The target is a 4'-phosphopantetheinyl transferase domain-containing protein, possibly a single domain of it, with the sequence: MEQWLELPSEAITFISAPGLAPRLMIDGLPEPGFSISHEAGFSLAAVNLNGALGVDLMQVQPVPDWQVVARDYLGPDVGARLRDVSETMRPVAFARAWCEREAFLKLHGRELGEWIEVGQLEGVGIEVELGTNMVGVVALKWPRCVALSRQVSSDSVIAFQ

The starting binder is a 124-residue nanobody: EVQLVESGGGLVQPGGSLRLSCAASGFPFSMYIMSWVRQAPGKGLEWVAVIYYDGSRKDYVDSVKGRFTISRDNAKKSLYLQMNSLRAEDTAVYYCARLSITLGPGSDPWGGVRGQGTLVTVSS

Backbone model:
């Protein structure tokens, strides 16, 4: 981040508090969109200089109760798609669906709750290629040019402009 | 092995039409958001269109709205781009892609997982 923007570290302030979404401040700039997620020792962080965003990570695991969870949190269309997917592919399909919902909720500043059909939320979920057994999604209102992407060990960072 | 194979490109006059096709294999196609991206000579990748799982949501870059239509057939594991009213500035290699970002040194952060592309040339 600092290297890409060519700013000293003191020009960048990270603000985090219990129960509140983390925020990033850059001296002399409007507050960028910022989102971070942690899962199974991995992290994904993204910043967007031109608007809000949301990110989520999920480890691919079997979900024995997937029908109930999809009904209650993912909606009837997603539930139908999961039912039609082979049993061997369903864990990854579930993780993708869950990640996308979480990333969209973060993009729009909403908390996770039971599914409510409220119309189509604006934006697009962009998959982040993380290798096997992990799914990552970045949700933006519109696709943007990626200025920087970097992975160090299990930590991934993406900057949009 | 994930494979995406584009076809349907060619030489066409301004105002003409082309239909691009993409055959997908090696992944559960219906579970992925699909896109078309393009690269004009000497330029970077430009996102063109995106289509959601069942085809109910579609979005386009402003320069192609009203002229291009993205569609998919999940049973055939195929993605399509109908291009009408073509212009010289549409000349590019067009790629079928899973909408994604690839991380790491030397990777293309746009394009993600994509095929080898199909050339569209719009010229008199």
């Amino acid at each position: 981040m600092e290297q890409w923007l060519e700013l000293p570290s003191e020009a960048i302030t990270f603000i985090s508090a219990p129960g509140l979404a983390p925020r990033l401040m850059i001296d002399g700039l409007p507050e960028p969109g910022f989102s971070i997620s942690h899962e199974a020792g991995f992290s994904l962080a993204a910043v967007n200089l031109n608007g809000a965003l949301g990110v989520d990570l999920m480890q691919v695991q079997p979900v024995p109760d997937w029908q109930v969870v999809a009904r209650d949190y993912l909606g009837p269309d997603v539930g139908a798609r999961l039912r039609d997917v082979s049993e061997t592919m369903r864990p990854v399909a579930f993780a993708r669906a869950w990640c996308e919902r979480e990333a969209f909720l973060k993009l729009h500043g909403r908390e996770l709750g039971e599914w409510i059909e409220v119309g189509q939320l604006e934006g697009v979920g962009i998959e982040v290629e993380l290798g096997t057994n992990m799914v990552g999604v970045v949700a933006l209102k519109w696709p943007r040019c990626v200025a920087l992407s970097r992975q160090v060990s299990s930590d991934s960072v993406i900057a949009f402009q | 092995e994930v494979q995406l194979v584009e076809s349907g490109g060619g030489l066409v006059q301004p105002g003409g039409s082309l239909r691009l096709s993409c055959a997908a294999s090696g992944f559960p196609f219906s579970m992925y958001i699909m896109s078309w991206v393009r690269q004009a000579p000497g330029k970077g990748l430009e996102w063109v269109a995106v289509i959601y799982y069942d085809g109910s949501r579609k979005d386009y870059v402003d320069s192609v709205k009203g002229r291009f239509t993205i569609s998919r057939d999940n049973a055939k594991k195929s993605l399509y781009l109908q291009m009408n009213s073509l212009r010289a500035e549409d000349t590019a290699v067009y790629y079928c892609a899973r909408l994604s970002i690839t991380l790491g040194p030397g990777s293309d952060p746009w394009g993600g997982v994509r095929g080898q592309g199909t050339l569209v040339t719009v010229s008199s």

Residues are numbered sequentially along each chain, not by an antibody scheme. All structures and effects on binding are computed, not measured.

The site centres on a target strand running from Val124 to Val128. The binder's third hypervariable loop, CDR3, pairs with the backbone of target Glu127 and Glu129, beside a hydrophobic patch of Ile126, Val146, Ile158 and Phe160. CDR1 and CDR2 reach target helices bearing Arg81, Arg96 and Glu100. Each candidate is made from the best design so far, called the working design.

The first candidate changes aspartate 54 to tryptophan, removing a CDR2 charge that lies near target Asp77. Predicted affinity is maintained, and the working design stands. The tryptophan rests against Asp77 and Arg81, but exchanging a possible repulsion for this packing apparently gains little.

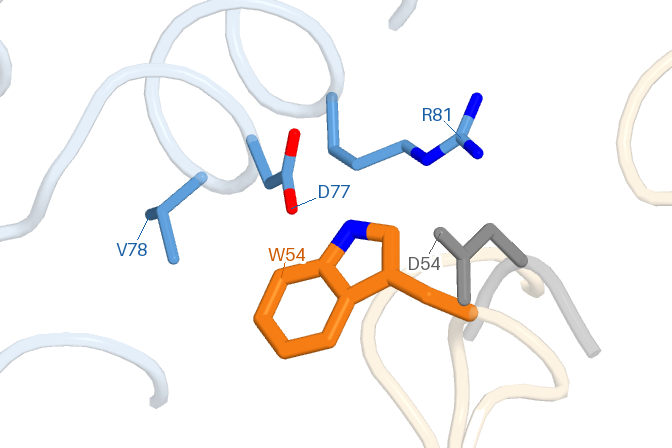
Aspartate 54 to tryptophan, with the old side chain in gray, the new in orange, and target Asp77, Val78 and Arg81 in blue. Each close-up shows one of several predicted models, with close polar atoms joined by dashes; the text counts only contacts that most of the models share.

Leucine 99 to glycine removes a CDR3 side chain that contacts target Ile126. The computed outcome is flat, and the edit is not kept. Glycine only grazes Ile126 and Glu127, which suggests that the leucine's packing is dispensable here.

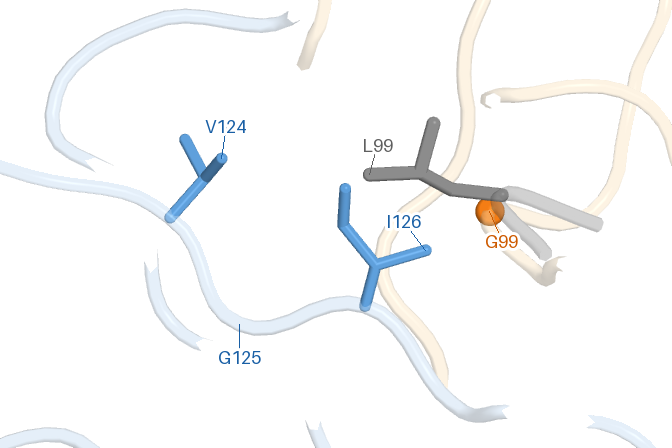
Leucine 99 to glycine, beside target Val124, Gly125 and Ile126.

Threonine 102 to serine alters a CDR3 residue in marginal contact with target Glu129 and Ser149. The candidate matches the working design in the prediction and is set aside. Serine hydrogen-bonds to Glu129 while binder Val113 loses contact with it, so small effects may cancel.

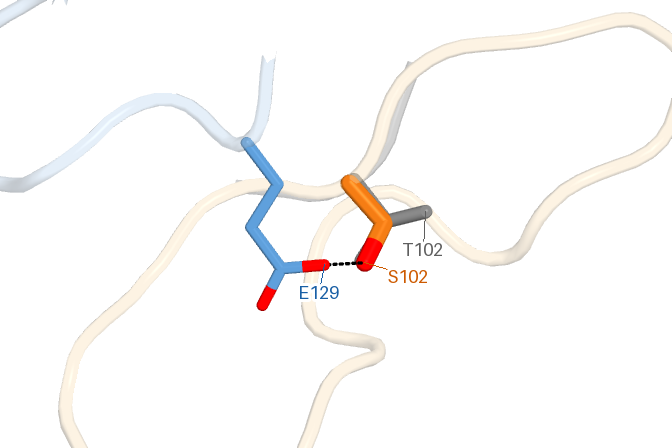
Threonine 102 to serine, beside target Glu129.

Arginine 98 to histidine replaces the CDR3 residue that forms a salt bridge with target Glu129. Modelled affinity is about the same, and arginine stays. Histidine finds no lasting partner, although binder Gly104 gains a backbone hydrogen bond to target Ser149. The salt bridge appears not to be essential.

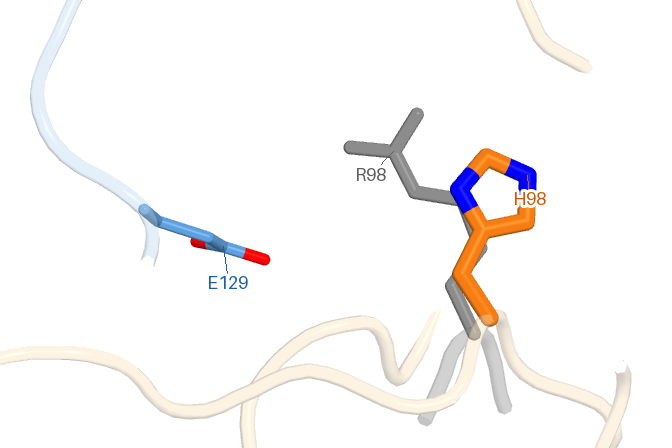
Arginine 98 to histidine, with target Glu129.

Glycine 104 to leucine adds bulk where CDR3 brushes target Ser149. The computed effect is neutral, and the edit is dropped. Leucine makes no stable contact and probably faces solvent. The salt bridge from binder Arg98 is again lost without evident cost.

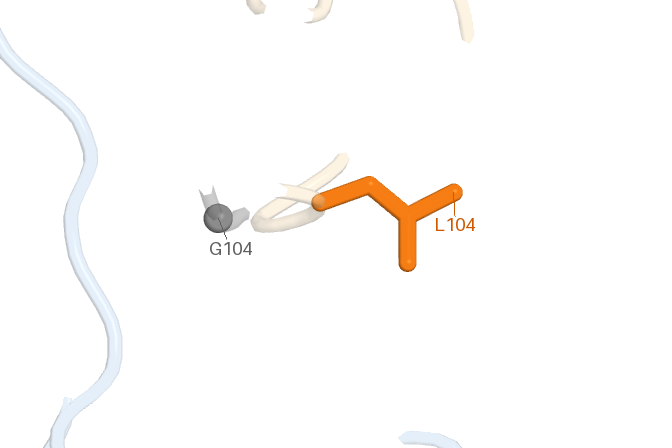
Glycine 104 to leucine, with no target residue near enough to be drawn.

Isoleucine 101 to asparagine alters the CDR3 residue that sits against target Ile126, Val146, Ile158 and Phe160 while its backbone pairs with Glu127 and Glu129. The candidate is predicted to fall far short of the working design and is discarded. It cannot be placed reliably on the target. A polar amide is costly to bury among hydrophobic side chains, so the edit likely removes an anchor for the loop.

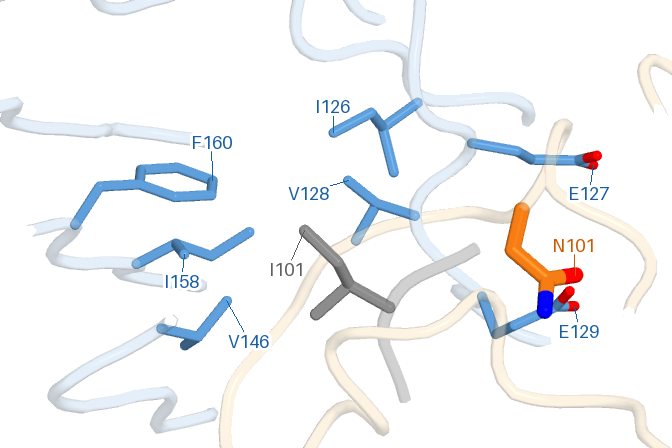
Isoleucine 101 to asparagine, laid onto the earlier pose, with target Ile126 to Glu129, Val146, Ile158 and Phe160.

Tyrosine 53 to glutamine changes a CDR2 residue that lies against target Arg81 and Glu100 and hydrogen-bonds to the latter. Predicted affinity increases, and this becomes the working design. Glutamine keeps the Arg81 contact and the hydrogen bond, while binder Ser30, Ile33 and Trp47 gain contacts with target Arg81, Gly125 and Arg144, respectively. The slimmer side chain may let its neighbours settle closer.

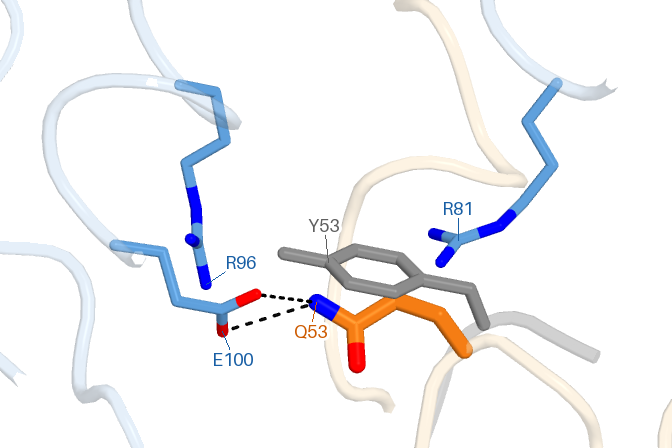
Tyrosine 53 to glutamine, with target Arg81, Arg96 and Glu100.

Aspartate 59 to valine removes a CDR2 charge that now forms a salt bridge with target Arg144. The computed outcome is positive for binding, and the edit is carried forward. Valine meets target Val124 and Trp142, and the pose shifts, bringing binder Tyr52 into a hydrogen bond with Glu100. The benefit could come from the nonpolar packing, the shift or both.

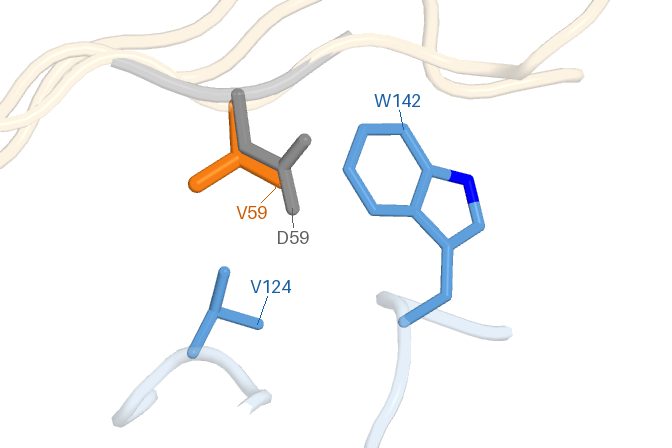
Aspartate 59 to valine, with the old binder laid onto the new pose beside target Val124 and Trp142.

Isoleucine 33 to glutamate places a charge in CDR1, where the old side chain lightly contacts target Glu100 and Gly125. The candidate underperforms the working design in the prediction and is not retained. Glutamate touches Val124 and hydrogen-bonds to the Gly125 backbone, but lies close to Glu100, which loses its contacts with binder Tyr52. Repulsion between the carboxylates plausibly outweighs the new bond.

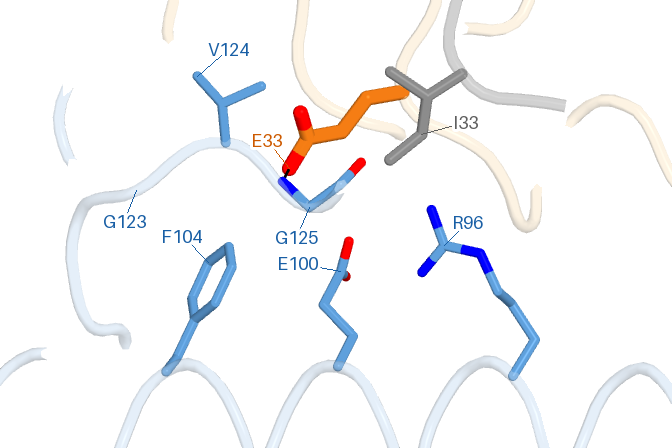
Isoleucine 33 to glutamate, with target Arg96, Glu100, Phe104 and Gly123 to Gly125.

The next candidate combines glutamine 53 to aspartate, threonine 102 to asparagine and leucine 103 to serine. On the target, the glutamine contacts Arg81, the threonine skims Glu129 and Ser149, and the leucine lies against Val128, Gln151 and Ile158. Predicted affinity decreases sharply, and none of the edits is kept. Aspartate has no steady partner, asparagine makes a backbone hydrogen bond to Ser149, and serine bonds to Gln151 and the Glu129 backbone. Polar bonds may be a poor substitute for the lost packing, but no single edit can be blamed.

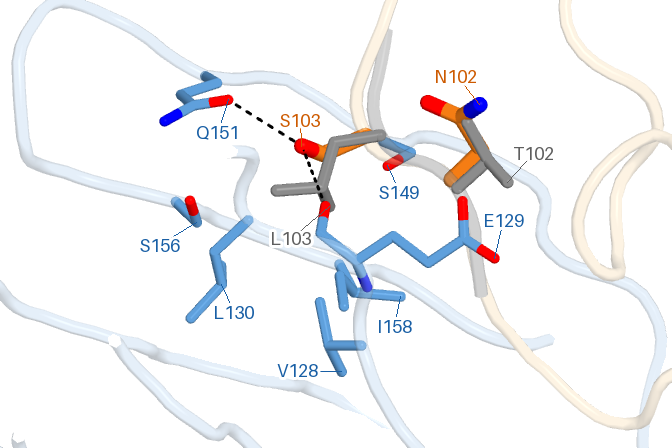
Leucine 103 to serine and threonine 102 to asparagine, with target Val128, Glu129, Ser149, Gln151 and Ile158.

Serine 100 to aspartate alters a CDR3 residue that touches target Glu127 and hydrogen-bonds to Glu129. The computed outcome is strongly negative, so serine stays. No dependable pose emerges, probably because a carboxylate beside two glutamates is repelled just where the backbones pair.

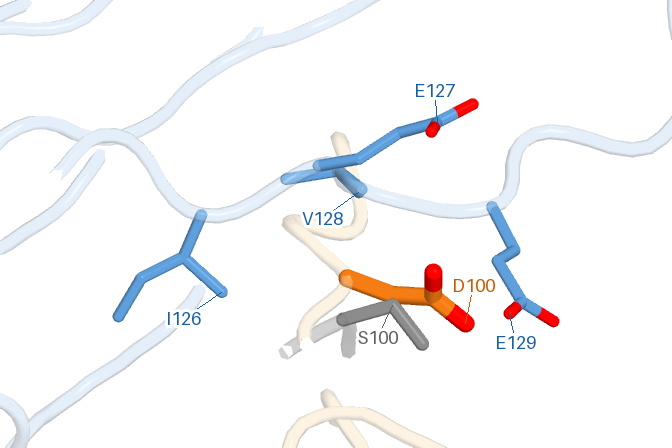
Serine 100 to aspartate, laid onto the earlier pose, with target Ile126 to Glu129.

Isoleucine 101 to aspartate returns to the residue covering the target's hydrophobic patch. The candidate is predicted to be far weaker than the working design and is rejected. As with asparagine, its placement is uncertain, which supports the inference that this position needs a nonpolar side chain.

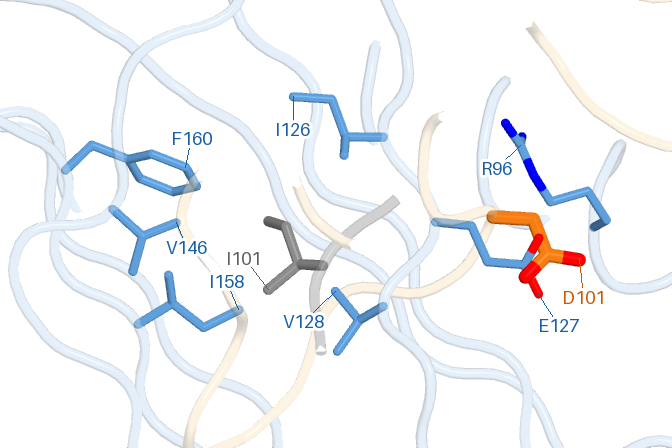
Isoleucine 101 to aspartate, laid onto the earlier pose, with target Ile126, Val146, Ile158 and Phe160.

Proline 105 to leucine changes a CDR3 residue with no consistent target contact. Expected affinity is maintained, and proline stays. Leucine scarcely reaches target Ser149, and binder Thr102 gains a hydrogen bond to Glu129. The position seems too peripheral to matter much.

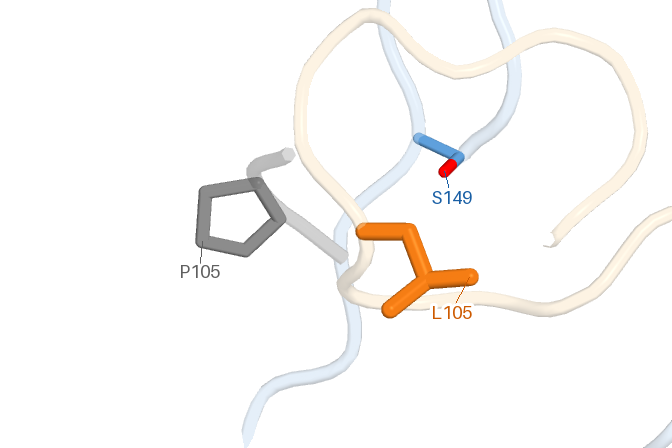
Proline 105 to leucine, beside target Ser149.

Tyrosine 32 to leucine, leucine 99 to phenylalanine and threonine 102 to isoleucine are made together. The old leucine contacts target Val124, Ile126 and Pro143, whereas the tyrosine only grazes Glu127, and the threonine Glu129 and Ser149. The computed outcome is flat, and the set is dropped. Leu32 brushes target Arg96, Phe99 adds Gly125 to its contacts and Ile102 rests on Glu129, while binder Ile101 loses Val146. The extra packing may be unimportant or offset by that loss.

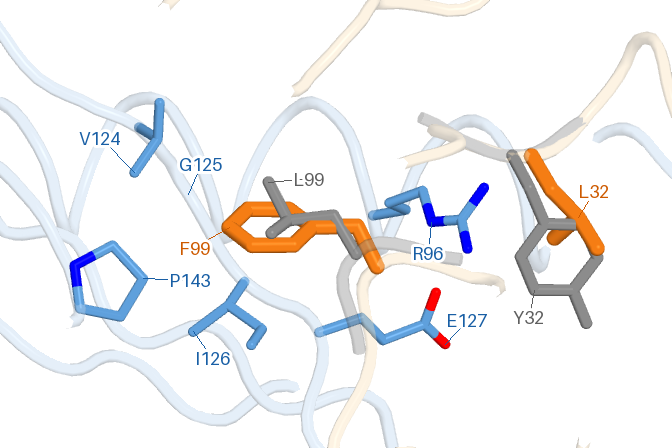
Leucine 99 to phenylalanine and tyrosine 32 to leucine, with target Arg96, Val124 to Glu127 and Pro143.

Another candidate joins isoleucine 33 to lysine with two reversions, glutamine 53 to tyrosine and valine 59 to aspartate. Beforehand, the isoleucine skims target Glu100 and Gly125, the glutamine contacts Arg81, and the valine meets Val124 and Trp142. The candidate outperforms the working design in the prediction and replaces it. Lys33 forms a salt bridge with target Glu100 and hydrogen-bonds to the Gly125 backbone. Tyr53 touches target Arg81 and bonds to Glu127, while Asp59 lies against Trp142, near the like charge of Glu122. Both glutamate and lysine at position 33 reach Gly125, so their opposite charges likely explain their different fortunes beside Glu100.

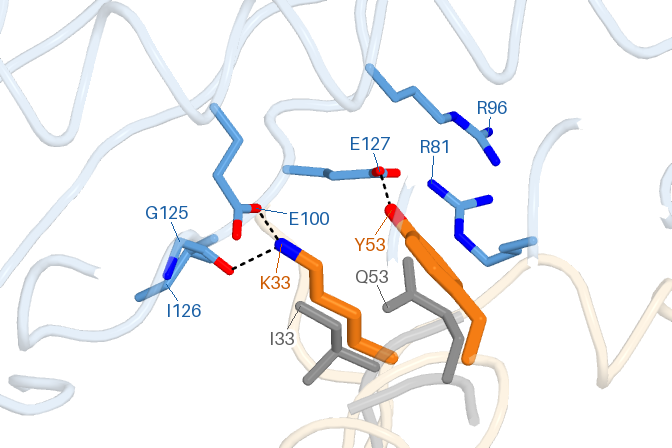
Isoleucine 33 to lysine and glutamine 53 to tyrosine, with target Arg81, Glu100, Gly125 and Glu127.

Aspartate 108 to tryptophan enlarges a CDR3 residue in faint contact with target Val146. Predicted affinity is essentially unchanged, and the edit is not adopted. Tryptophan finds no stable partner, and contacts gained and lost elsewhere, several at binder Trp47, seem to balance.

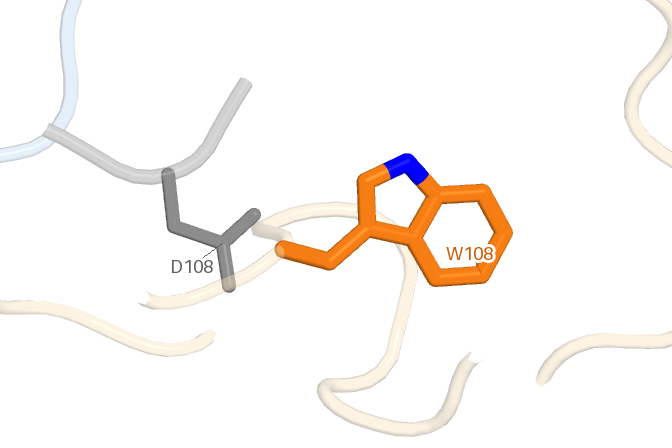
Aspartate 108 to tryptophan, with the old binder laid onto the new pose and no target residue near enough to be drawn.

The best design overall is the candidate that introduces Lys33: EVQLVESGGGLVQPGGSLRLSCAASGFPFSMYKMSWVRQAPGKGLEWVAVIYYDGSRKDYVDSVKGRFTISRDNAKKSLYLQMNSLRAEDTAVYYCARLSITLGPGSDPWGGVRGQGTLVTVSS

Its predicted binding is far better than that of the starting nanobody, and its modelled interface is confident. Because positions 53 and 59 have reverted, isoleucine 33 to lysine is the only net edit and accounts for the computed gain over the start.

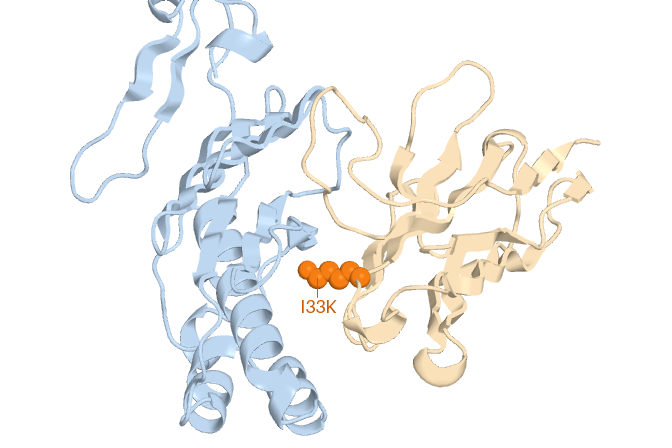
The final complex, with the target in pale blue, the binder in pale orange and binder Lys33 as orange spheres.

The predictions favor a binder that pairs CDR3 with the backbone of target Glu127 and Glu129, anchors a hydrophobic residue such as Ile101 in the adjacent patch, and offers target Glu100 a positive charge from position 33. They favor a small, neutral hydrogen-bonding residue at binder position 100 and, less certainly, a nonpolar one at 103. Binder Tyr52 at target Glu100 and framework Trp47 along target Trp142 to Cys145 extend the modelled interface, although neither is tested by an edit. Binder position 53 accommodates tyrosine or glutamine and position 59 aspartate or valine, while added bulk at 54, 104, 105 or 108 brings no predicted benefit. What the predictions most clearly disfavor is a polar residue at binder position 101 and a negative charge at 33 or 100, where the target presents glutamates of its own.